Side-chain preferences of a minibinder against a Comamonas DUF4019 protein

The target, a DUF4019 domain-containing protein from Comamonas, has the sequence MIHRFPWLLGAALLAGAPQLLLAQERDSADEIIAAGFSVLQTIDGAQSNPRQIDPLWANTSAFVKTKMSQEEFITGIRQARARYGAISLRTWAGVIRVRHGAGSDLPEGLYANADFSTRLPNGSMIFEKVTFRQEPGGWRMIGYVPRENQ

The starting design, a 66-residue minibinder, has the sequence MLLEVDVTILFNDIVYRLDDVVFDGDIPGQKTEYTAKSEDTGKTLTVILEYDPDLNDIDVYYYEPD

Predicted starting complex, target first:
């Protein structure tokens, strides 16, 4: 059986969302998974109380802040998430870390995807990817992409 | 461009790791097979990495070996 992580599809928010590694540091996968769950919980809470998403912008990558406004970023995430309504179970599926160095199309740095398999109440599955860049102060969010296919 | 990649996969309640891969994102259509290993069980997965230049993203595919 071949499994594929969801590819990144962000509206204006995810133009050029990068992948990077924390080379040789295995324990950071748990940190990235935890950060991914935290972001997803915040996004879920914003479905019933939109202002709950506002703190997410404070932890968004400086790179993203050069590309779009807070309103563009937050609205895109809320709209993408709103397509699916309630969820019944969310399970992490994978972590990909990618280091972009000199000569990359993206700013140098360490990037990570946290991928999740998410079950809806009707039994169908969607796949959610949360993307991060390592910056001073920790893993900063770059994007959120839900998909119906892997 | 050379990318340093680590992958952690949860499959059938088993965690597999593929660490310290160097992947050349400039080679069009490059698909390279790697082996991810589970320290707890000794099981492996075959992992294929593919760079998507339109998205600046790495697609990860995996399957159980024969």
């Amino acid at each position: 059986m071949i499994h594929r992580f969801p590819w990144l599809l962000g509206a204006a928010l995810l133009a050029g969302a990068p992948q990077l590694l924390l080379a040789q540091e295995r324990d950071s996968a748990d940190e990235i998974i935890a950060a991914g769950f935290s972001v997803l919980q915040t996004i879920d809470g914003a479905q019933s109380n939109p202002r709950q998403i506002d703190p997410l912008w404070a932890n968004t990558s400086a790179f993203v802040k050069t590309k779009m406004s807070q309103e563009e970023f937050i609205t895109g995430i809320r709209q993408a998430r709103a397509r699916y309504g309630a969820i019944s179970l969310r399970t992490w599926a994978g972590v990909i870390r990618v280091r972009h160095g000199a000569g990359s199309d993206l700013p140098e740095g360490l990037y990570a995807n946290a991928d999740f398999s998410t079950r809806l109440p009707n039994g169908s599955m969607i796949f959610e990817k949360v993307t991060f860049r390592q910056e001073p102060g920790g893993w900063r969010m770059i994007g959120y992409v839900p998909r119906e296919n892997q | 461009m050379l990318l340093e990649v680590d992958v952690t996969i949860l499959f059938n309640d088993i965690v597999y790791r593929l660490d310290d891969v160097v992947f050349d994102g400039d080679i069009p259509g490059q698909k390279t097979e790697y082996t991810a290993k589970s320290e707890d069980t000794g099981k492996t997965l075959t992992v294929i990495l593919e760079y998507d230049p339109d998205l600046n993203d790495i697609d990860v595919y995996y399957y159980e070996p024969d």

The site centres on the target strand running from Thr91 to His100. The binder's first strand pairs with it through backbone hydrogen bonds, while its sixth strand reaches Ile96, Val98, Leu106, Asn113 and Lys129. All structures and binding outcomes described here are computed rather than measured. Mutations are always in the binder, and Glu25, Arg26 and all residues numbered above 66 belong to the target.

The first candidate is Phe11Ser + Asn56Ser. Phe11 has no stable target contact, and Asn56 rests on target Leu106. With these mutations, the predicted interaction is undisturbed. The pose shifts, but Ser56 still meets Leu106 and Ser11 stays clear, so neither original side chain appears essential. The starting design remains the running best.

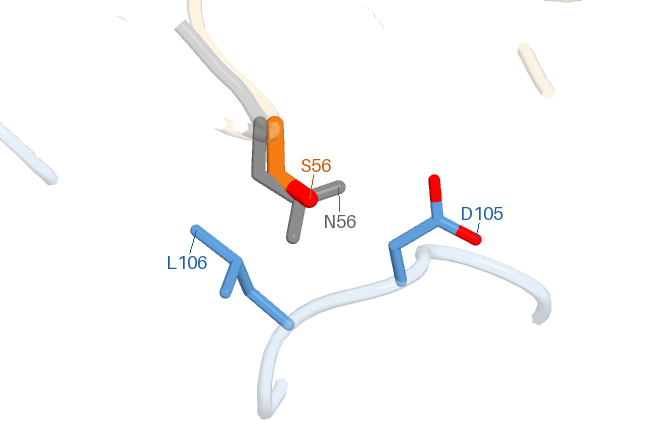
Asn56Ser near target Asp105 and Leu106, with the old binder superposed on the new pose, the old side chain gray, the new one orange and target residues blue. Throughout, dashed lines are the polar contacts of just the one model drawn; the text follows the consensus of the predictions, so the two can differ.

Leu55Glu + Asn56Arg alters a loop leucine with no lasting contact and the same asparagine beside Leu106. If the pair goes ahead, the running best is predicted to be outperformed. In a shifted pose, Arg56 reaches both Asp105 and Leu106, while Glu55 finds no steady partner. A long cationic side chain plausibly suits this acidic and hydrophobic patch, although the two effects cannot be separated. Both mutations are carried forward.

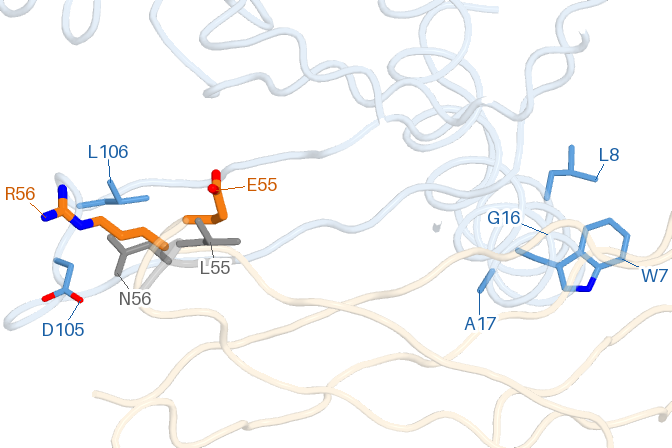
Asn56Arg and Leu55Glu, with target residues including Asp105 and Leu106.

In Val7Ala + Arg17Tyr + Asp57Asn, Val7 only grazes target Val95, Arg17 pairs with Glu25 but lies near the like-charged Arg97, and Asp57 bonds to Asn113 and Lys129. The variant is an affinity-enhancing change in the model. The binder resettles with Ala7 against Ile96, Tyr17 against Arg26, and Asn57 hydrogen-bonded to Asn113 and Thr131. Binder Glu55 now forms the salt bridge to Lys129 and touches Val145. Reduced repulsion and closer packing may both contribute, and all three mutations are kept.

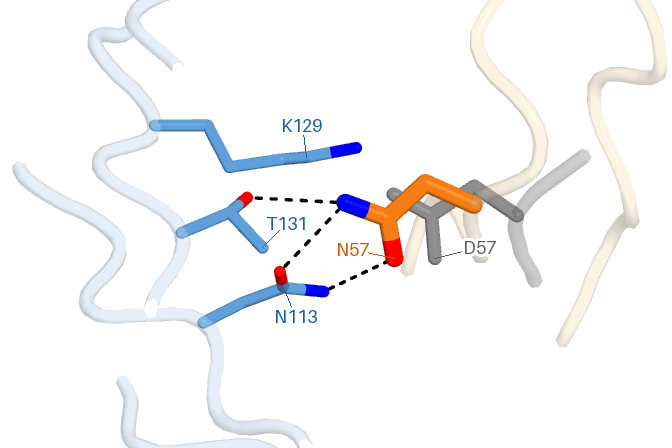
Asp57Asn with target Asn113, Lys129 and Thr131.

Next comes Ile9Val + Leu10Val + Glu39Arg. Ile9 brushes target Trp92, Ala93 and Gly94, Leu10 lies on Trp92 and bonds to the Ala93 backbone, and loop residue Glu39 pairs with Arg26. Predicted affinity declines steeply from the running best. The valines keep similar contacts, but Arg39 faces Arg26, and the shifted pose loses the Glu55–Lys129 bridge. Turning attraction into repulsion is the likeliest cause.

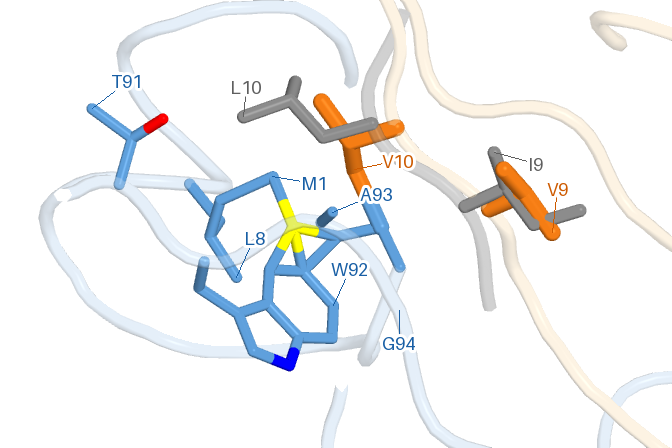
Leu10Val and Ile9Val, with target residues including Trp92, Ala93 and Gly94.

Val5Asp + Ile9Gln + Leu10Val + Val15Met changes Val5, which sits on target Val98, along with Ile9, Leu10 and Val15 around Trp92. The computed effect on binding is strongly detrimental. No reliable pose emerges, so new contacts cannot be read. Burying an aspartate against the nonpolar Val98 would be costly, but the other mutations may share the blame.

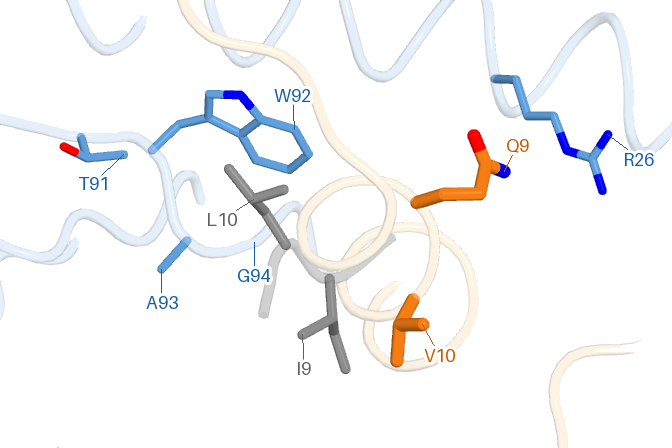
Leu10Val and Ile9Gln near target Arg26 and Thr91 to Gly94, with the variant overlaid on the earlier pose.

In Leu3Tyr + Tyr51Glu, the first-strand leucine lies against target Val98 and His100, and the fifth-strand tyrosine hydrogen-bonds to Asp105. Here predicted binding worsens. Tyr3 retains the leucine's partners, but Glu51 makes no stable contact and binder Asn57 loses its hydrogen bonds. A carboxylate is probably unwelcome near Asp105, and the larger ring at position 3 may also fit poorly.

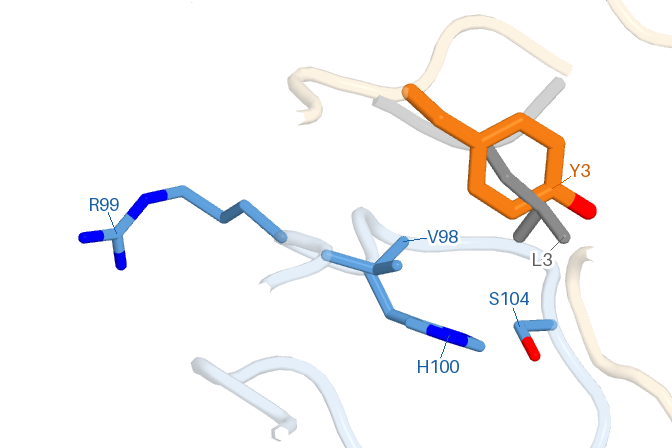
Leu3Tyr with target Val98, Arg99, His100 and Ser104.

Glu4Ala + Leu10Glu + Glu55Asp + Arg56Met replaces the residues lying against target Arg99, Trp92, Lys129 and the Asp105–Leu106 loop, respectively. Owing to this set, the modelled interaction is severely undermined. Backbone pairing at positions 4 and 10 survives, but Glu10 puts a charge against Trp92, Asp55 loses the Lys129 bridge, and Met56 touches only Leu106. The shorter acid and the charge on an aromatic surface are both plausible liabilities.

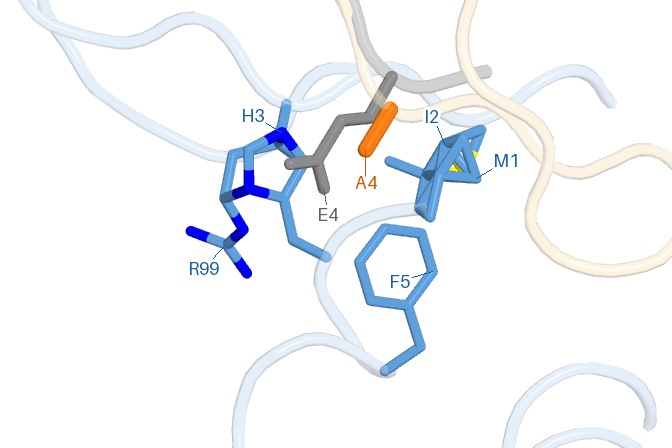
Glu4Ala, with target residues including Arg99.

Ala7Leu + Leu10Ile + Glu55Gly + Ile58Asp affects the contacts with target Ile96, Trp92 and Lys129, together with Ile58, which rests on Val98 and bonds through its backbone to Asn113 and Lys129. Against this candidate, the running best is predicted to be by far the better binder. The model cannot place the variant with confidence. A charge at position 58 would face the hydrophobic Val98, although crowding by Leu7 or removal of the Glu55 carboxylate could also matter.

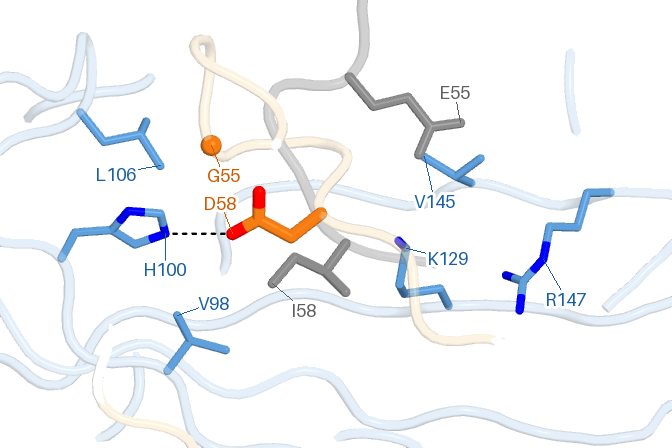
Ile58Asp and Glu55Gly, with target residues including Val98, Lys129 and Val145.

Leu3Val + Glu55Tyr + Arg56His revisits the leucine on Val98 and His100, the glutamate paired with Lys129, and the arginine on Asp105 and Leu106. This is predicted to be an affinity-reducing change. Val3 keeps its partners, but Tyr55 disengages, His56 scarcely reaches the target loop, and Asn57 again loses its hydrogen bonds. The anchoring around the start of the binder's sixth strand seems to loosen.

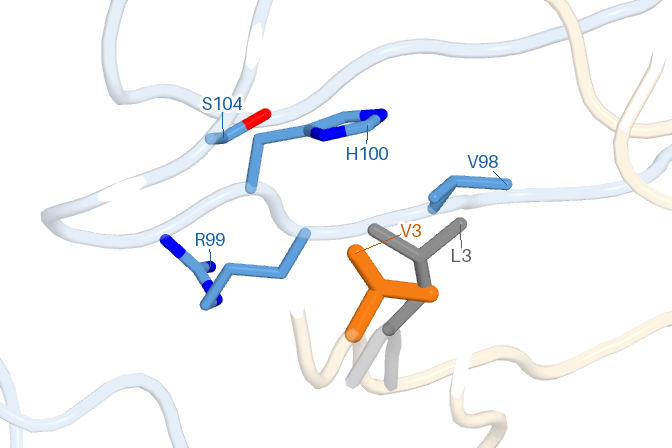
Leu3Val with target Val98, Arg99, His100 and Ser104.

Glu4Asn + Leu10Tyr + Arg56Leu changes side chains resting on target Arg99, on Trp92, and on Asp105 and Leu106. Computed affinity shows no real departure from the running best, which is retained. Asn4 keeps the backbone bond, Tyr10 spreads over Thr91, Trp92 and Ala93, and Leu56 covers both loop residues. Binder Asp19 also gains a salt bridge to Arg26. Position 56 therefore seems not to require a positive charge.

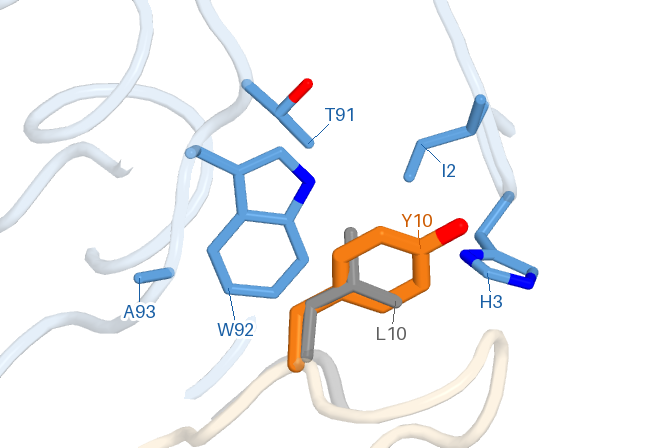
Leu10Tyr, with target residues including Thr91, Trp92 and Ala93.

In Leu3Val + Ile9Val + Asp52Glu, Leu3 contacts Val98 and His100, Ile9 skims the target strand, and Asp52 has no steady partner. The predicted effect on binding is detrimental. The pose moves, Val3 holds only His100, and binder Ala7 leaves Ile96. As the other mutated positions make little contact, the shorter side chain at position 3 is the leading suspect.

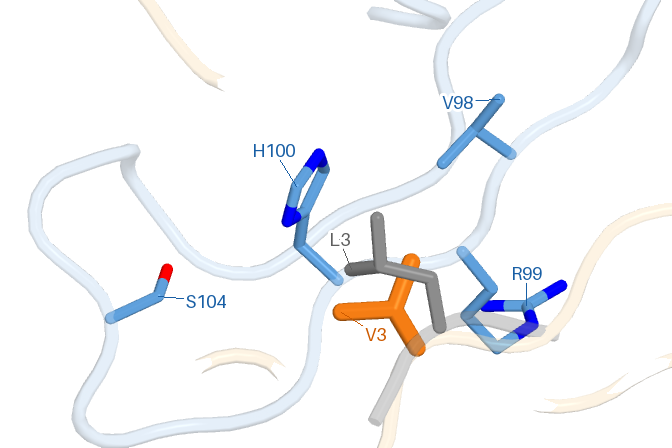
Leu3Val beside target Val98 to His100 and Ser104.

Asn57Asp + Val60Tyr alters the asparagine bonded to target Asn113 and Thr131 and the valine on Ile96. Modelled binding holds, and neither mutation is adopted. Asp57 bonds to Asn113 and Lys129, while Tyr60 stays on Ile96 and adds a hydrogen bond to Asp115. Binder Ile58 and Asp59 lose their links to Lys129, so gains and losses may cancel.

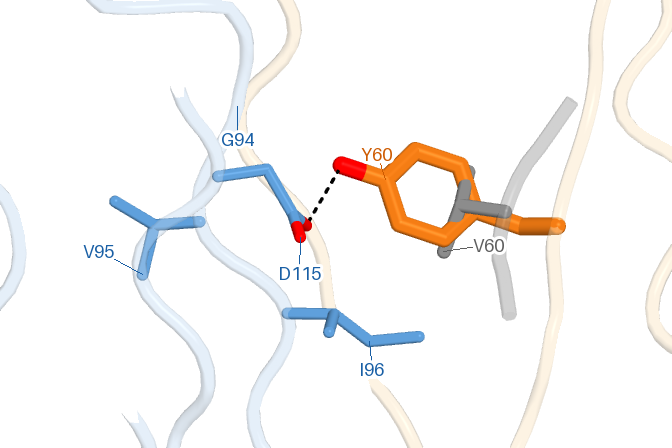
Val60Tyr with target Gly94, Val95, Ile96 and Asp115.

Leu10Phe + Asp19Ile + Ile58Gln replaces the leucine on Trp92, a loop aspartate near the like-charged Glu25, and the isoleucine on Val98. With these mutations, the predicted interaction is badly undermined. No trustworthy pose is found. Since position 10 has already accommodated an aromatic ring, suspicion falls more on the polar glutamine at position 58.

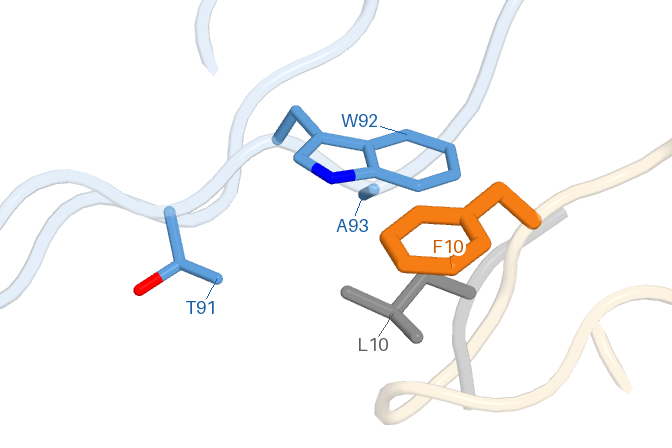
Leu10Phe near target Thr91, Trp92 and Ala93, with the variant overlaid on the earlier pose.

In Glu39Asp + Val60Ala + Tyr61Ser + Tyr62Trp, Glu39 pairs with Arg26, Val60 touches Ile96, and both sixth-strand tyrosines hydrogen-bond to target Gln150. The candidate is expected to outperform the running best. Asp39 preserves the salt bridge, Ala60 and Ser61 still touch Ile96 and Gln150, and Trp62 settles on Ala93, while binder Val15 leaves Trp92. The broad indole may supply useful nonpolar contact, but its share is not isolated. All four mutations are carried forward.

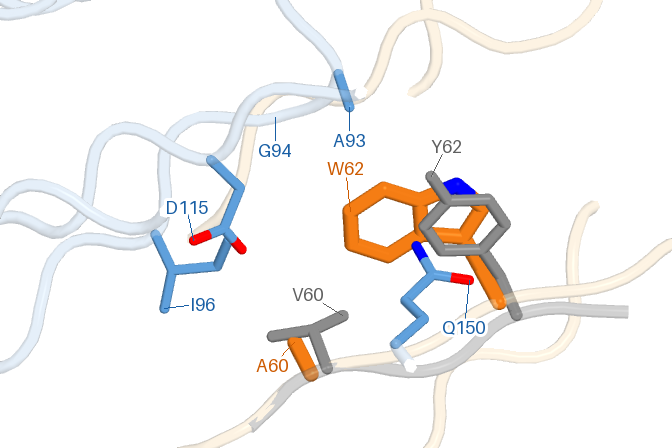
Tyr62Trp and Val60Ala, with target residues including Ala93, Ile96 and Gln150.

Ala7Gly + Arg56Lys + Ile58Val trims the residues against target Ile96, the Asp105–Leu106 loop and Val98. The variant is affinity-neutral in the model and is set aside. Gly7 makes only glancing contact, but Lys56 keeps both partners and Val58 remains on Val98. Preserving the chemistry at positions 56 and 58 probably explains the tolerance.

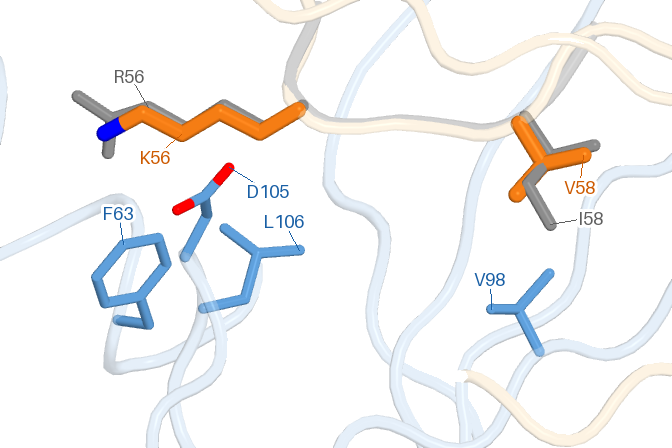
Ile58Val and Arg56Lys with target Phe63, Val98, Asp105 and Leu106.

Tyr51Trp + Asp59Phe replaces the hydrogen-bond donor to target Asp105 and a sixth-strand aspartate paired with Lys129 and Arg147. Predicted affinity stays level with the running best, which stands. Trp51 lies against His100, and Phe59 against Arg147 and Gln150. Aromatic packing apparently compensates for the lost polar bonds.

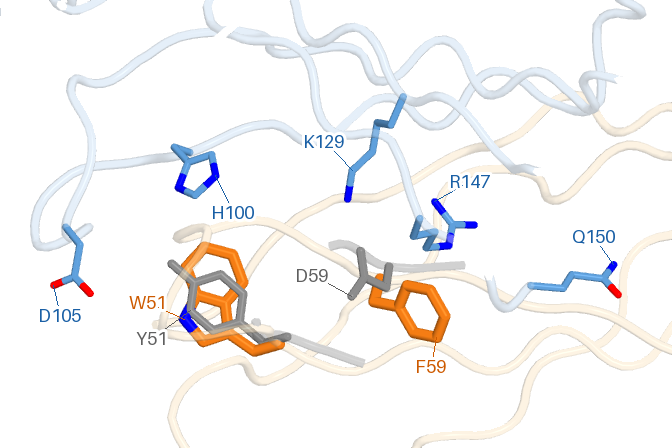
Asp59Phe and Tyr51Trp with target His100, Asp105, Lys129, Arg147 and Gln150.

Glu4Asp + Leu10Ile alters two residues paired with the target backbone, whose side chains rest on Arg99 and Trp92. The computed effect on binding is neutral, and the pair is not kept. Both backbone bonds persist, and Ile10 covers Trp92 and Ala93. This suggests that Leu10Ile was not the main problem when it accompanied Ile58Asp.

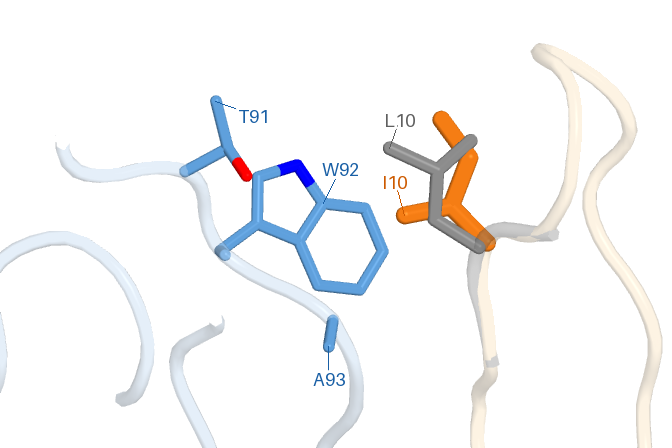
Leu10Ile with target Thr91, Trp92 and Ala93.

The best design overall carries Val7Ala + Arg17Tyr + Glu39Asp + Leu55Glu + Asn56Arg + Asp57Asn + Val60Ala + Tyr61Ser + Tyr62Trp. Its interface is confidently modelled, and it is predicted to bind far better than the starting design. Its sequence is MLLEVDATILFNDIVYYLDDVVFDGDIPGQKTEYTAKSDDTGKTLTVILEYDPDERNIDASWYEPD

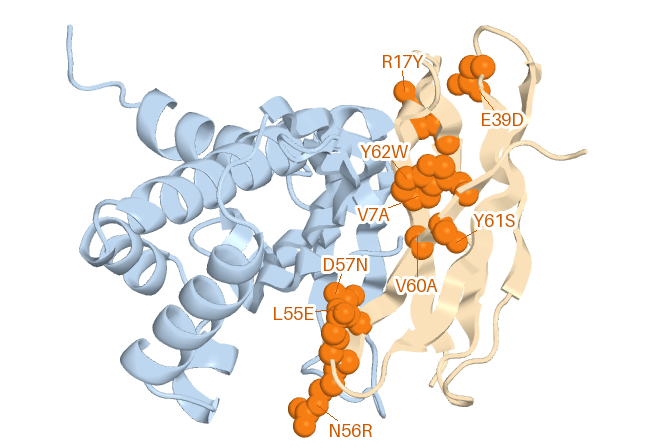
The final complex, with the target pale blue, the binder pale orange and side chains that differ from the start as orange spheres.

The predictions favor a binder that pairs through positions 4, 6, 8 and 10 with the backbone of target Arg99, Arg97, Val95 and Ala93, and covers Val98 with aliphatic side chains: leucine at 3, valine at 5, and isoleucine or valine at 58. Alanines at 7 and 60 suffice against Ile96, leucine, isoleucine or tyrosine at 10 suits Trp92, and tryptophan at 62 reaches Ala93. At the margins, they favor an acid at 39 for Arg26, glutamate at 55 for Lys129, asparagine or aspartate at 57 for Asn113, and arginine, lysine or leucine at 56 across Asp105 and Leu106. Although the evidence comes from combined mutations, the predictions argue against polar residues at 5 or 58, acids at 10 or 51, a positive charge at 39, and replacing Leu3 or Glu55.